User: The target is a DNA-binding HxlR family transcriptional regulator from Actinomycetes.

Target sequence: MRAQTEKAVREWQHTCAAEIAATVLAGAWKPVIMHELREAGVLRFRELARRTGGLSERGLTRQLRELEEDGLVARQVYPQVPPKVEYRLTEVGEEAQEVLDVMARWGRGYAARFGPGEPS

Starting minibinder sequence: DDGLTDEERLAQLEREEDELLRRLAEARQRAIAGEPGAKEENRRLVVRFFAVFFARMPLVSRIARAARQ

In silico complex, binder last:
């Protein structure tokens, strides 16, 4: 865990558990990175960089390090020549992505019920 | 609507997020110290964090899509 995540996990009962989610998910590109890893299963750095093309390689490296440190992404290095580095979601990372999916699913249902052309 | 690009608007939201996280941690410490109102302040900051979180999602999506061509 990152230091700020560890503090939130240790201390959240003085406030609320949603603070942990805010701390872990902070970083604008983390939802997109997790989505792309879930869709592909496994990606190398360059493949992920192409899918997140608006984020610099330095920015992508930083976001991946934070996700790995907080246990949402696993990084695997294969010591071959040249070295192969792969990224995937962990079980915890998949659970975090599912929270976002549930919210999207609920939102689509709400729009279908109350959107244009379907007054309640 | 103020002439900001998606990238500029995203940078603004990222700065707001950083400030919100700092204030969240500070409010938590005041709640631990027993300061009246600190838990409520922390809760308001969490709500505001998620407003920022959702506001930036379409920006990131558009930027990423445009970069893919």

Advisor: All structures and binding outcomes here are computed predictions, not measurements.

User: Claim: the Leu21→Trp/Phe50→Tyr/Arg56→Val mutant is a better binder than the starting design. Agree or disagree?

Advisor: Disagree; it is predicted to bind far worse. In the starting binder, Leu21 rests on target Ala26, Phe50 covers target Ala21 and Ala22, and Arg56 touches target Ala28 while hydrogen-bonding to the Gly27 backbone. The mutant has no reliable bound structure. Crowding against these alanines or losing the hydrogen bond could matter, but no single change can be blamed.

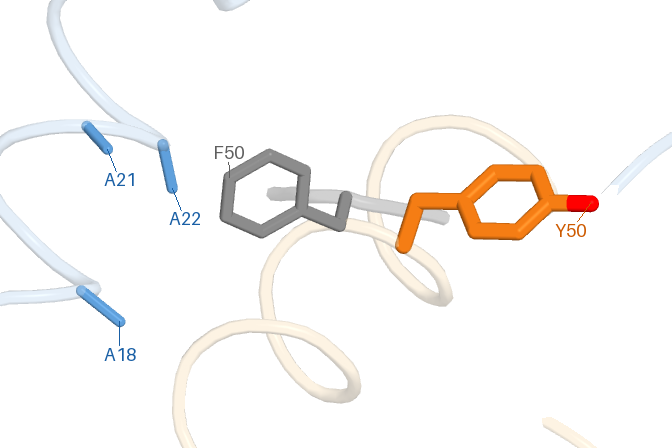
Phe50→Tyr, with the old side chain in gray, the new one in orange, and target Ala18, Ala21 and Ala22 in blue. Dashes in these pictures mark polar contacts in a single prediction; the text counts only contacts that most of the models share.

User: Would swapping the starting design for the Val60→Ala mutant improve our hit?

Advisor: No, a predicted setback. Binder Val60, on the second helix, sits against target Ala28, Trp29 and Val32. The mutant's placement is uncertain, but alanine is probably too short to cover this hydrophobic patch.

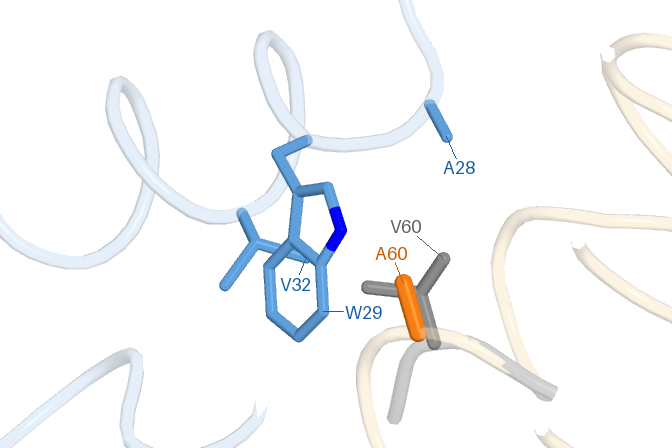
Val60→Ala beside target Ala28, Trp29 and Val32.

User: Weaker or stronger: the binder with Val60→Leu?

Advisor: Weaker, by prediction. Leucine reaches the same target residues as valine, and binder Met57 gains contact with target Pro31, but binder Arg56 loses its hydrogen bond to the target's Gly27 backbone. The longer side chain may shift how the helix sits.

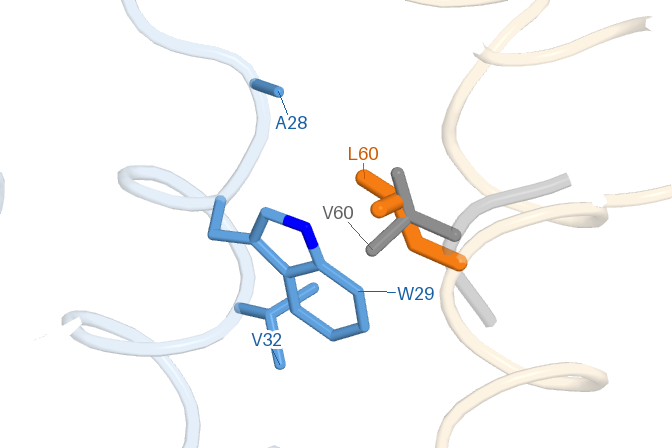
Val60→Leu beside target Ala28, Trp29 and Val32.

User: What would you expect Ala25→Glu/Val60→Ala to do to binding strength, if anything?

Advisor: I expect it to weaken binding. Binder Ala25, on the first helix, only grazes target Glu19, so a glutamate there could meet repulsion. No dependable structure supports that idea, however, and Val60→Ala is already unfavorable alone.

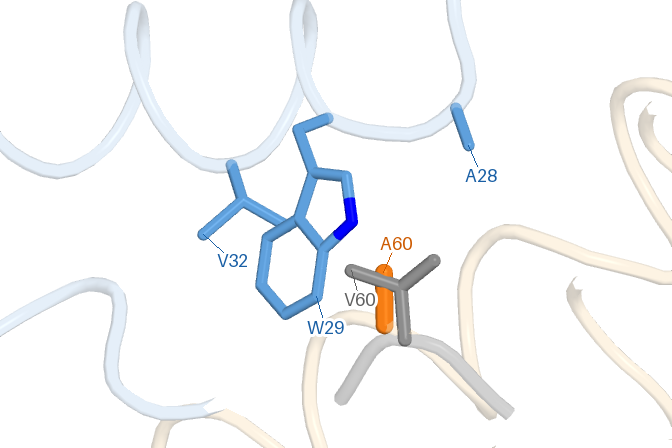
The Val60→Ala change with target Ala28, Trp29 and Val32.

User: Is Leu21→Gly expected to increase affinity for the target?

Advisor: No; a large decrease is expected. Glycine removes the first-helix side chain that lies against target Ala26, and it tends to destabilise helices. Either effect could contribute, though the mutant cannot be placed well enough to tell.

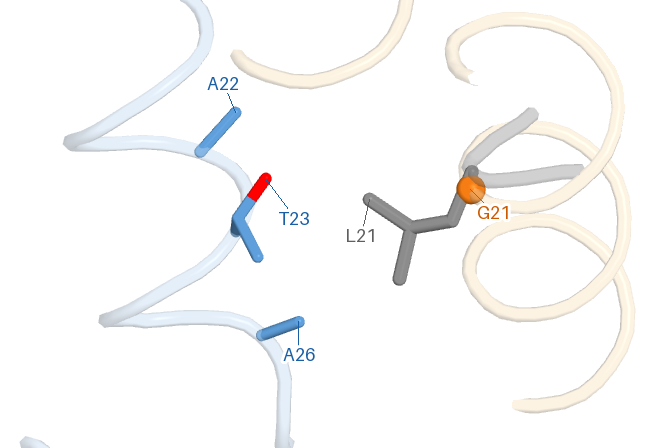
Leu21→Gly near target Ala22, Thr23 and Ala26.

User: Characterise the binding outcome of Leu24→His.

Advisor: Severely impaired binding is predicted. Binder Leu24, on the first helix, just brushes target Glu19 and Ala22, yet with histidine no convincing complex emerges. Such light contacts hardly explain the size of the loss; perhaps a rigid, polar ring fits poorly here.

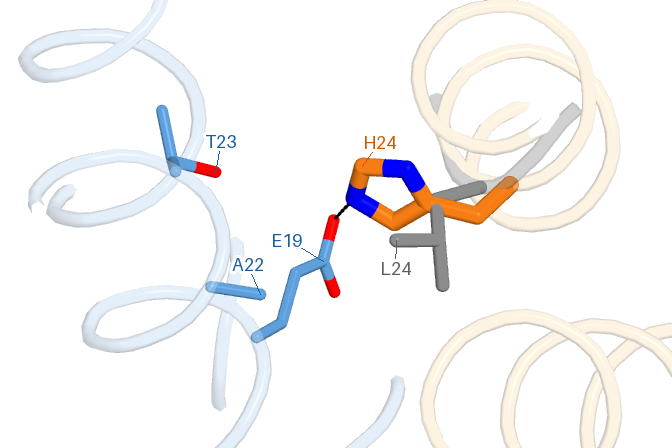
Leu24→His near target Glu19, Ala22 and Thr23.

User: Claim: the Leu24→Ile/Arg43→Glu mutant binds better than the starting design. Agree or disagree?

Advisor: Agree, it is predicted to bind better. Binder Ile24 settles against target Glu19, which leucine only skims. On the second helix, Glu43 meets target Cys16, whereas the original arginine has no lasting contact. Binder Lys39 also gains a hydrogen bond to the target's Thr15 backbone, while binder Leu10 leaves target Trp29.

A closer fit around this stretch of the target may explain the gain, though neither change is tested alone. Both carry forward, making this mutant the current lead.

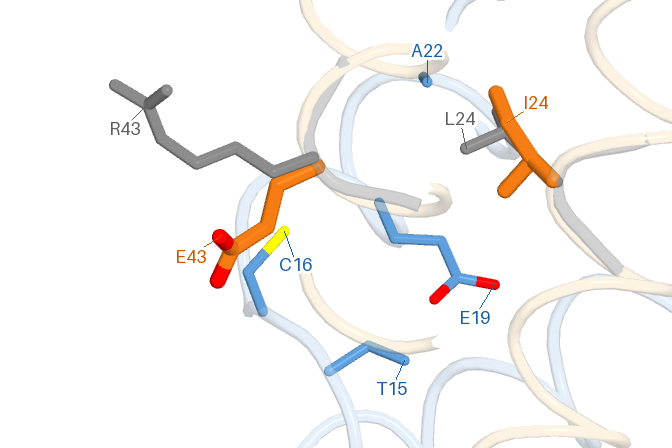
Leu24→Ile/Arg43→Glu with target Thr15, Cys16, Glu19 and Ala22.

User: Would swapping the current lead for the Glu43→Arg/Phe49→Tyr mutant improve our hit?

Advisor: No, a major predicted setback. Arg43 still touches target Cys16, but binder Lys39 loses its bond to target Thr15. On the second helix, Phe49 covers target Ala22 and Ala26; tyrosine keeps the former contact and trades the latter for a hydrogen bond to the Ala26 backbone. That may be a poor exchange for nonpolar packing, although its effect cannot be separated from the reversal at 43.

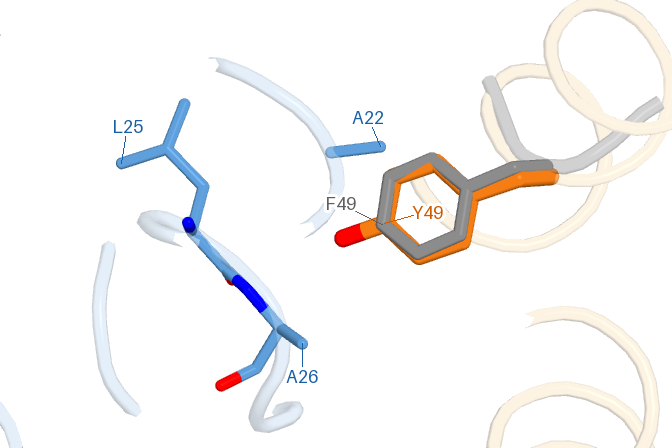
Phe49→Tyr beside target Ala22, Leu25 and Ala26.

User: Weaker or stronger: the binder with Ile24→Asn?

Advisor: Weaker, as modelled. Both side chains lie against target Glu19, so the contacts do not explain the difference. Asparagine's polarity and lower preference for helices are plausible reasons.

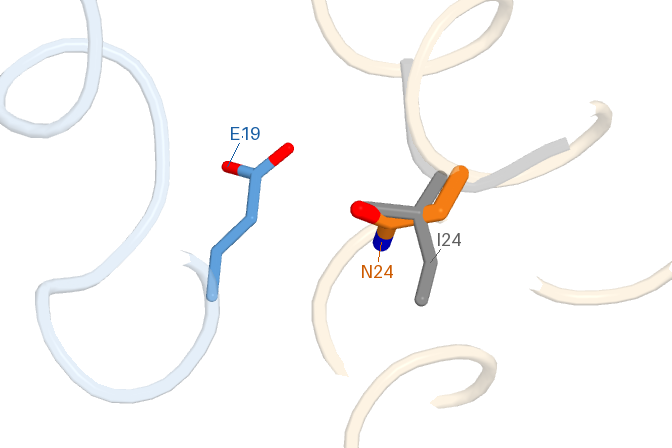
Ile24→Asn beside target Glu19.

User: What would you expect Ala33→Arg/Val47→Ala/Ser61→Glu to do to binding strength, if anything?

Advisor: I expect it to strengthen binding. None of these binder positions holds a contact with the target before or after, so the interface offers no direct explanation. Helix stability or overall charge distribution might be involved. All three changes join the current lead, with no way to credit one over another.

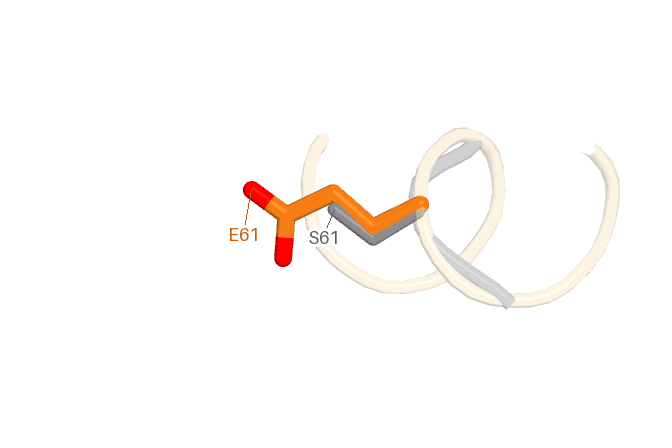
Ser61→Glu, with no target residue near enough to be drawn.

User: Is Arg28→Val/Ala31→Leu expected to increase affinity?

Advisor: No; a large decrease is expected. Binder Arg28, on the first helix, lies across target Thr15 and forms salt bridges with target Glu11 and Glu19. Valine has neither the reach nor the charge for that. Leu31 also adds bulk where alanine lightly touches target His14 and Thr15. Losing the salt bridges is a likely cause, but the changes come together and the mutant's pose is unresolved.

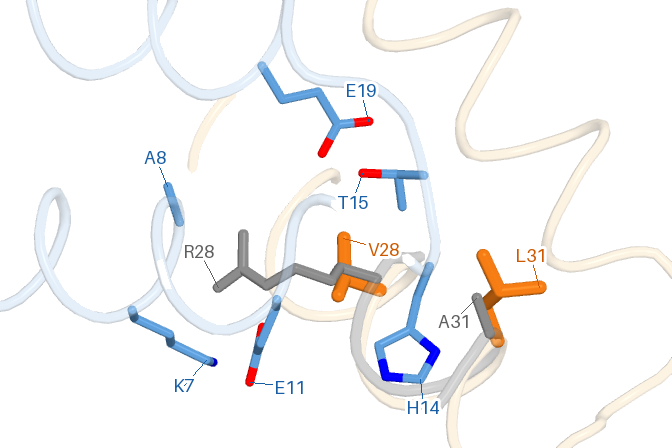
Arg28→Val/Ala31→Leu with target residues including Glu11, His14, Thr15 and Glu19.

User: Characterise the binding outcome of Glu17→Lys/Glu43→Arg.

Advisor: Impaired binding is predicted. On the first helix, Lys17 stays against target Ala26 but lacks glutamate's hydrogen bond to the Gly27 backbone. Arg43 keeps target Cys16, while binder Lys39 again loses its bond to target Thr15. Binder Leu21 also moves from target Ala26 to Ala22, and binder Phe53 leaves target Leu25. The missing backbone bonds may both contribute.

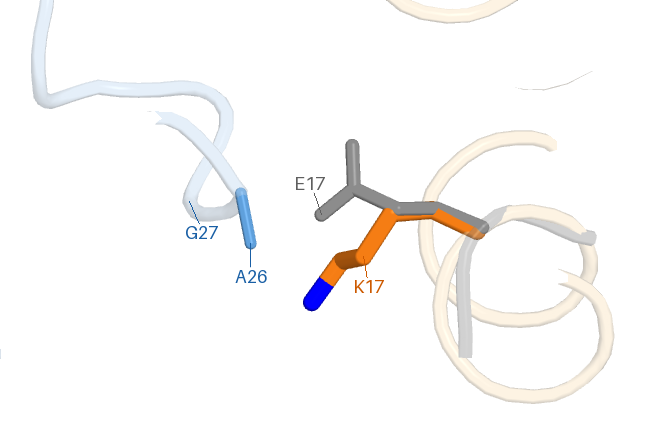
Glu17→Lys beside target Ala26 and Gly27.

User: Claim: the Asn42→Glu/Ala67→Tyr mutant is a better binder than the current lead. Agree or disagree?

Advisor: Disagree; its predicted binding is much worse. Binder Asn42, on the second helix, hydrogen-bonds to target Glu19. Glutamate bonds to target Thr15 instead and puts a negative charge close to Glu19. Near the binder's end, Tyr67 extends alanine's contact with target Gly53 to Gly54. Binder Lys39 and Arg56 lose backbone bonds to target Thr15 and Leu25, respectively. Charge repulsion is a reasonable suspect, but the tyrosine cannot be cleared.

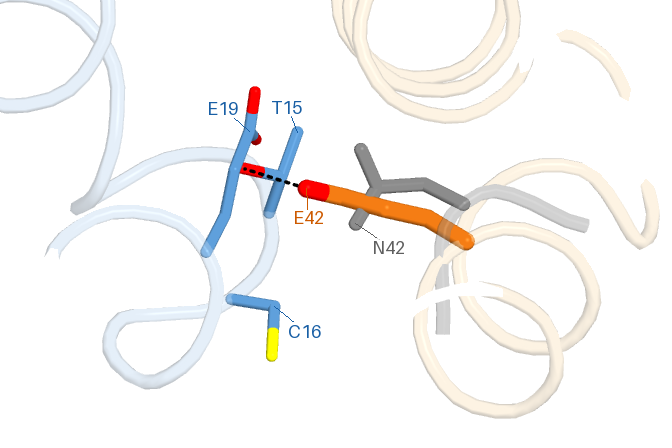
Asn42→Glu near target Thr15, Cys16 and Glu19.

User: Would swapping the current lead for the Leu21→Glu/Phe49→Tyr/Ala67→Leu mutant improve our hit?

Advisor: No, a large setback is predicted, with no trustworthy bound arrangement. In the current lead, Leu21 and Phe49 both meet target Ala26, and Ala67 meets target Gly53. Adding a charge and a hydroxyl around Ala26 probably spoils a nonpolar contact, though the larger residue at 67 may also count.

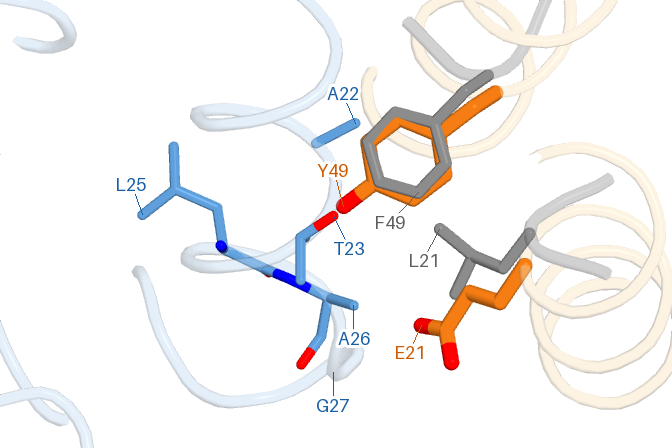
Leu21→Glu/Phe49→Tyr with target Ala22, Thr23, Leu25, Ala26 and Gly27.

User: Weaker or stronger: the current lead with Val60→Ala?

Advisor: Much weaker, by prediction. Alanine keeps target Trp29 but no longer reaches Ala28 or Val32, and binder Arg56 loses its bond to the target's Leu25 backbone. Binder Leu10 and Leu21 pick up target Ala28 and Ala22, respectively, apparently without making up for it. This supports the idea that alanine underfills the patch.

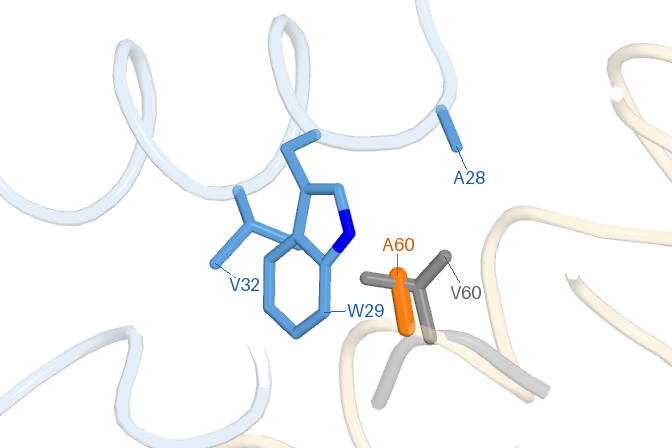
Val60→Ala with target Ala28, Trp29 and Val32.

User: What would you expect Glu43→Tyr to do to binding strength, if anything?

Advisor: I expect it to weaken binding. Tyrosine retains target Cys16, leans on target Thr15 and hydrogen-bonds to its backbone, while binder Lys39 loses its own bond there. Since that bond also disappears in the mutants restoring Arg43, Glu43 may help position the lysine, one helical turn away, through charge attraction.

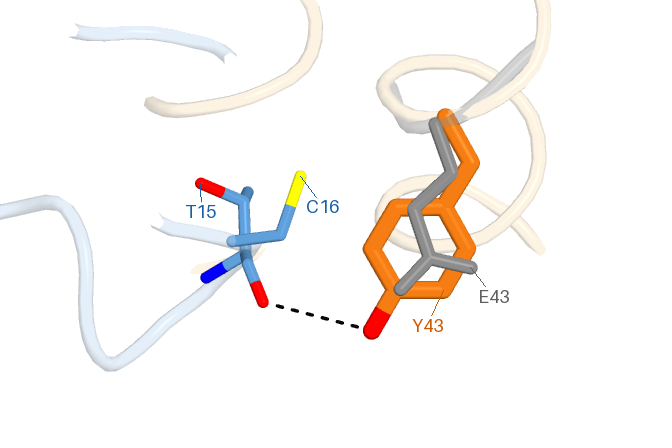
Glu43→Tyr beside target Thr15 and Cys16.

User: Is Arg56→Glu expected to increase affinity?

Advisor: Yes, an increase is expected. On the second helix, Arg56 hydrogen-bonds to the backbone of target Leu25 and Gly27 and rests against Ala28. Glutamate keeps only the Ala28 contact, so the contacts do not account for the gain. Perhaps confining a long, charged arginine here costs more than its bonds return. Glu56 is carried into the current lead.

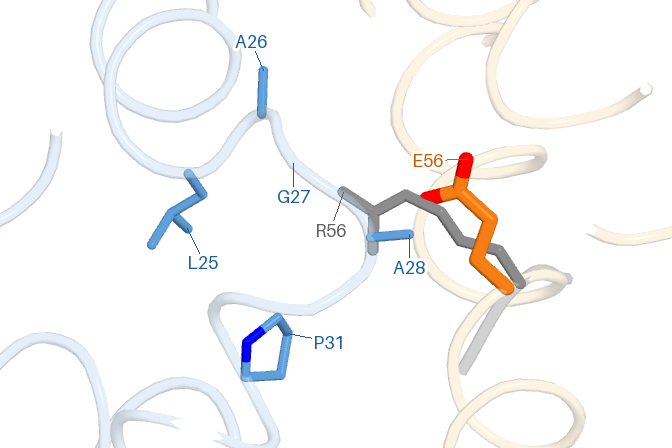
Arg56→Glu with target Leu25, Ala26, Gly27, Ala28 and Pro31.

User: Characterise the binding outcome of Ile32→Lys/Val60→Ala.

Advisor: Impaired binding is predicted. Binder Lys32 preserves isoleucine's contacts with target Glu11 and His14 and adds a salt bridge to Glu11, while binder Ala31 comes against target His14. Ala60, however, loses target Val32. Given its showing alone, Val60→Ala probably drives the decline, leaving the value of Lys32 unknown.

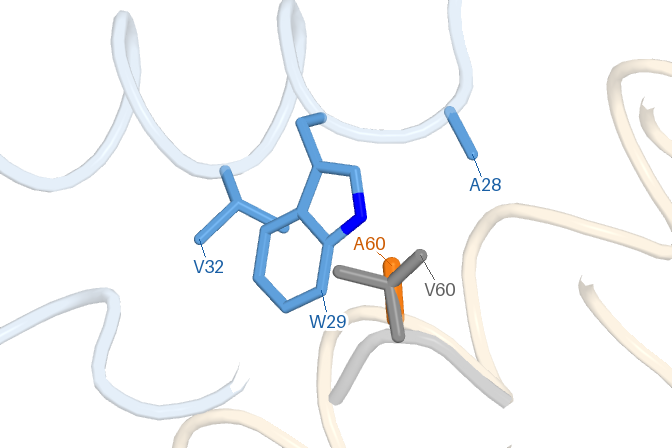
The Val60→Ala change beside target Ala28, Trp29 and Val32.

User: Claim: the Ile24→Asn/Ala31→His mutant binds better than the current lead. Agree or disagree?

Advisor: Disagree; it is predicted to bind worse. Binder His31 fits against target His14 and hydrogen-bonds to its backbone, where alanine makes only glancing contact. Asn24 still meets target Glu19, and binder Leu21 gains target Ala22, but binder Glu43 loses target Cys16. Ile24→Asn is unfavorable alone in an earlier lead, so it may outweigh anything the histidine offers.

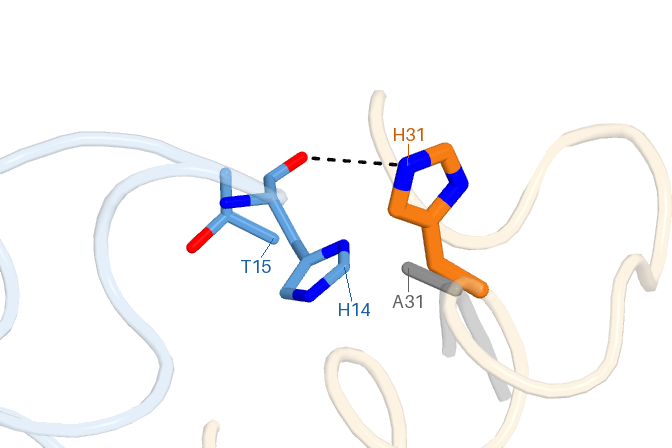
Ala31→His beside target His14 and Thr15.

User: Which design is best overall?

Advisor: The one carrying Leu24→Ile/Ala33→Arg/Arg43→Glu/Val47→Ala/Arg56→Glu/Ser61→Glu. It is predicted to bind far better than the starting design, and its interface is modelled with confidence.

Final sequence: DDGLTDEERLAQLEREEDELLRRIAEARQRAIRGEPGAKEENERLVARFFAVFFAEMPLVERIARAARQ

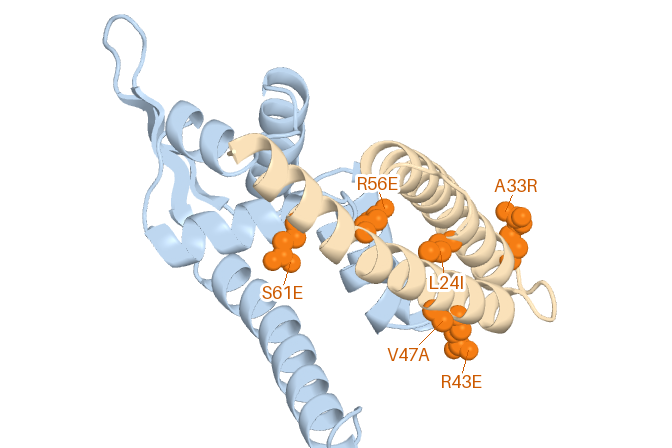
The whole final complex, with the target in pale blue, the binder in pale orange and the side chains that differ from the start as orange spheres.

User: What does this target want from a binder?

Advisor: The predictions favor nonpolar cover for its alanine-rich surface. Binder Leu21, Val46, Phe49 and Phe50 lie over target Ala18, Ala21, Ala22 and Ala26, and binder Phe53 and Phe54 extend that cover toward target Leu100 and Met103. At binder position 60, valine suits the target's Ala28, Trp29 and Val32 better than smaller alanine or larger leucine.

Around the target's acidic Glu11 and Glu19, the favored binder offers positively charged Arg28, neutral hydrogen-bonding Asn42 and hydrophobic Ile24. It bonds to the target backbone through Glu17 and Lys39, and has glutamate at 43 and 56. Its changes at 33, 47 and 61 are favored only as a group.

The predictions argue against glycine at binder position 21 and histidine or asparagine at 24. From combined changes, they also suggest avoiding tyrosine at 49 or 50, bulk or charge at 21, an acid at 42, and the loss of Arg28. An added hydrogen bond or salt bridge is no guarantee of better predicted binding, especially when close nonpolar packing is lost in the same mutant.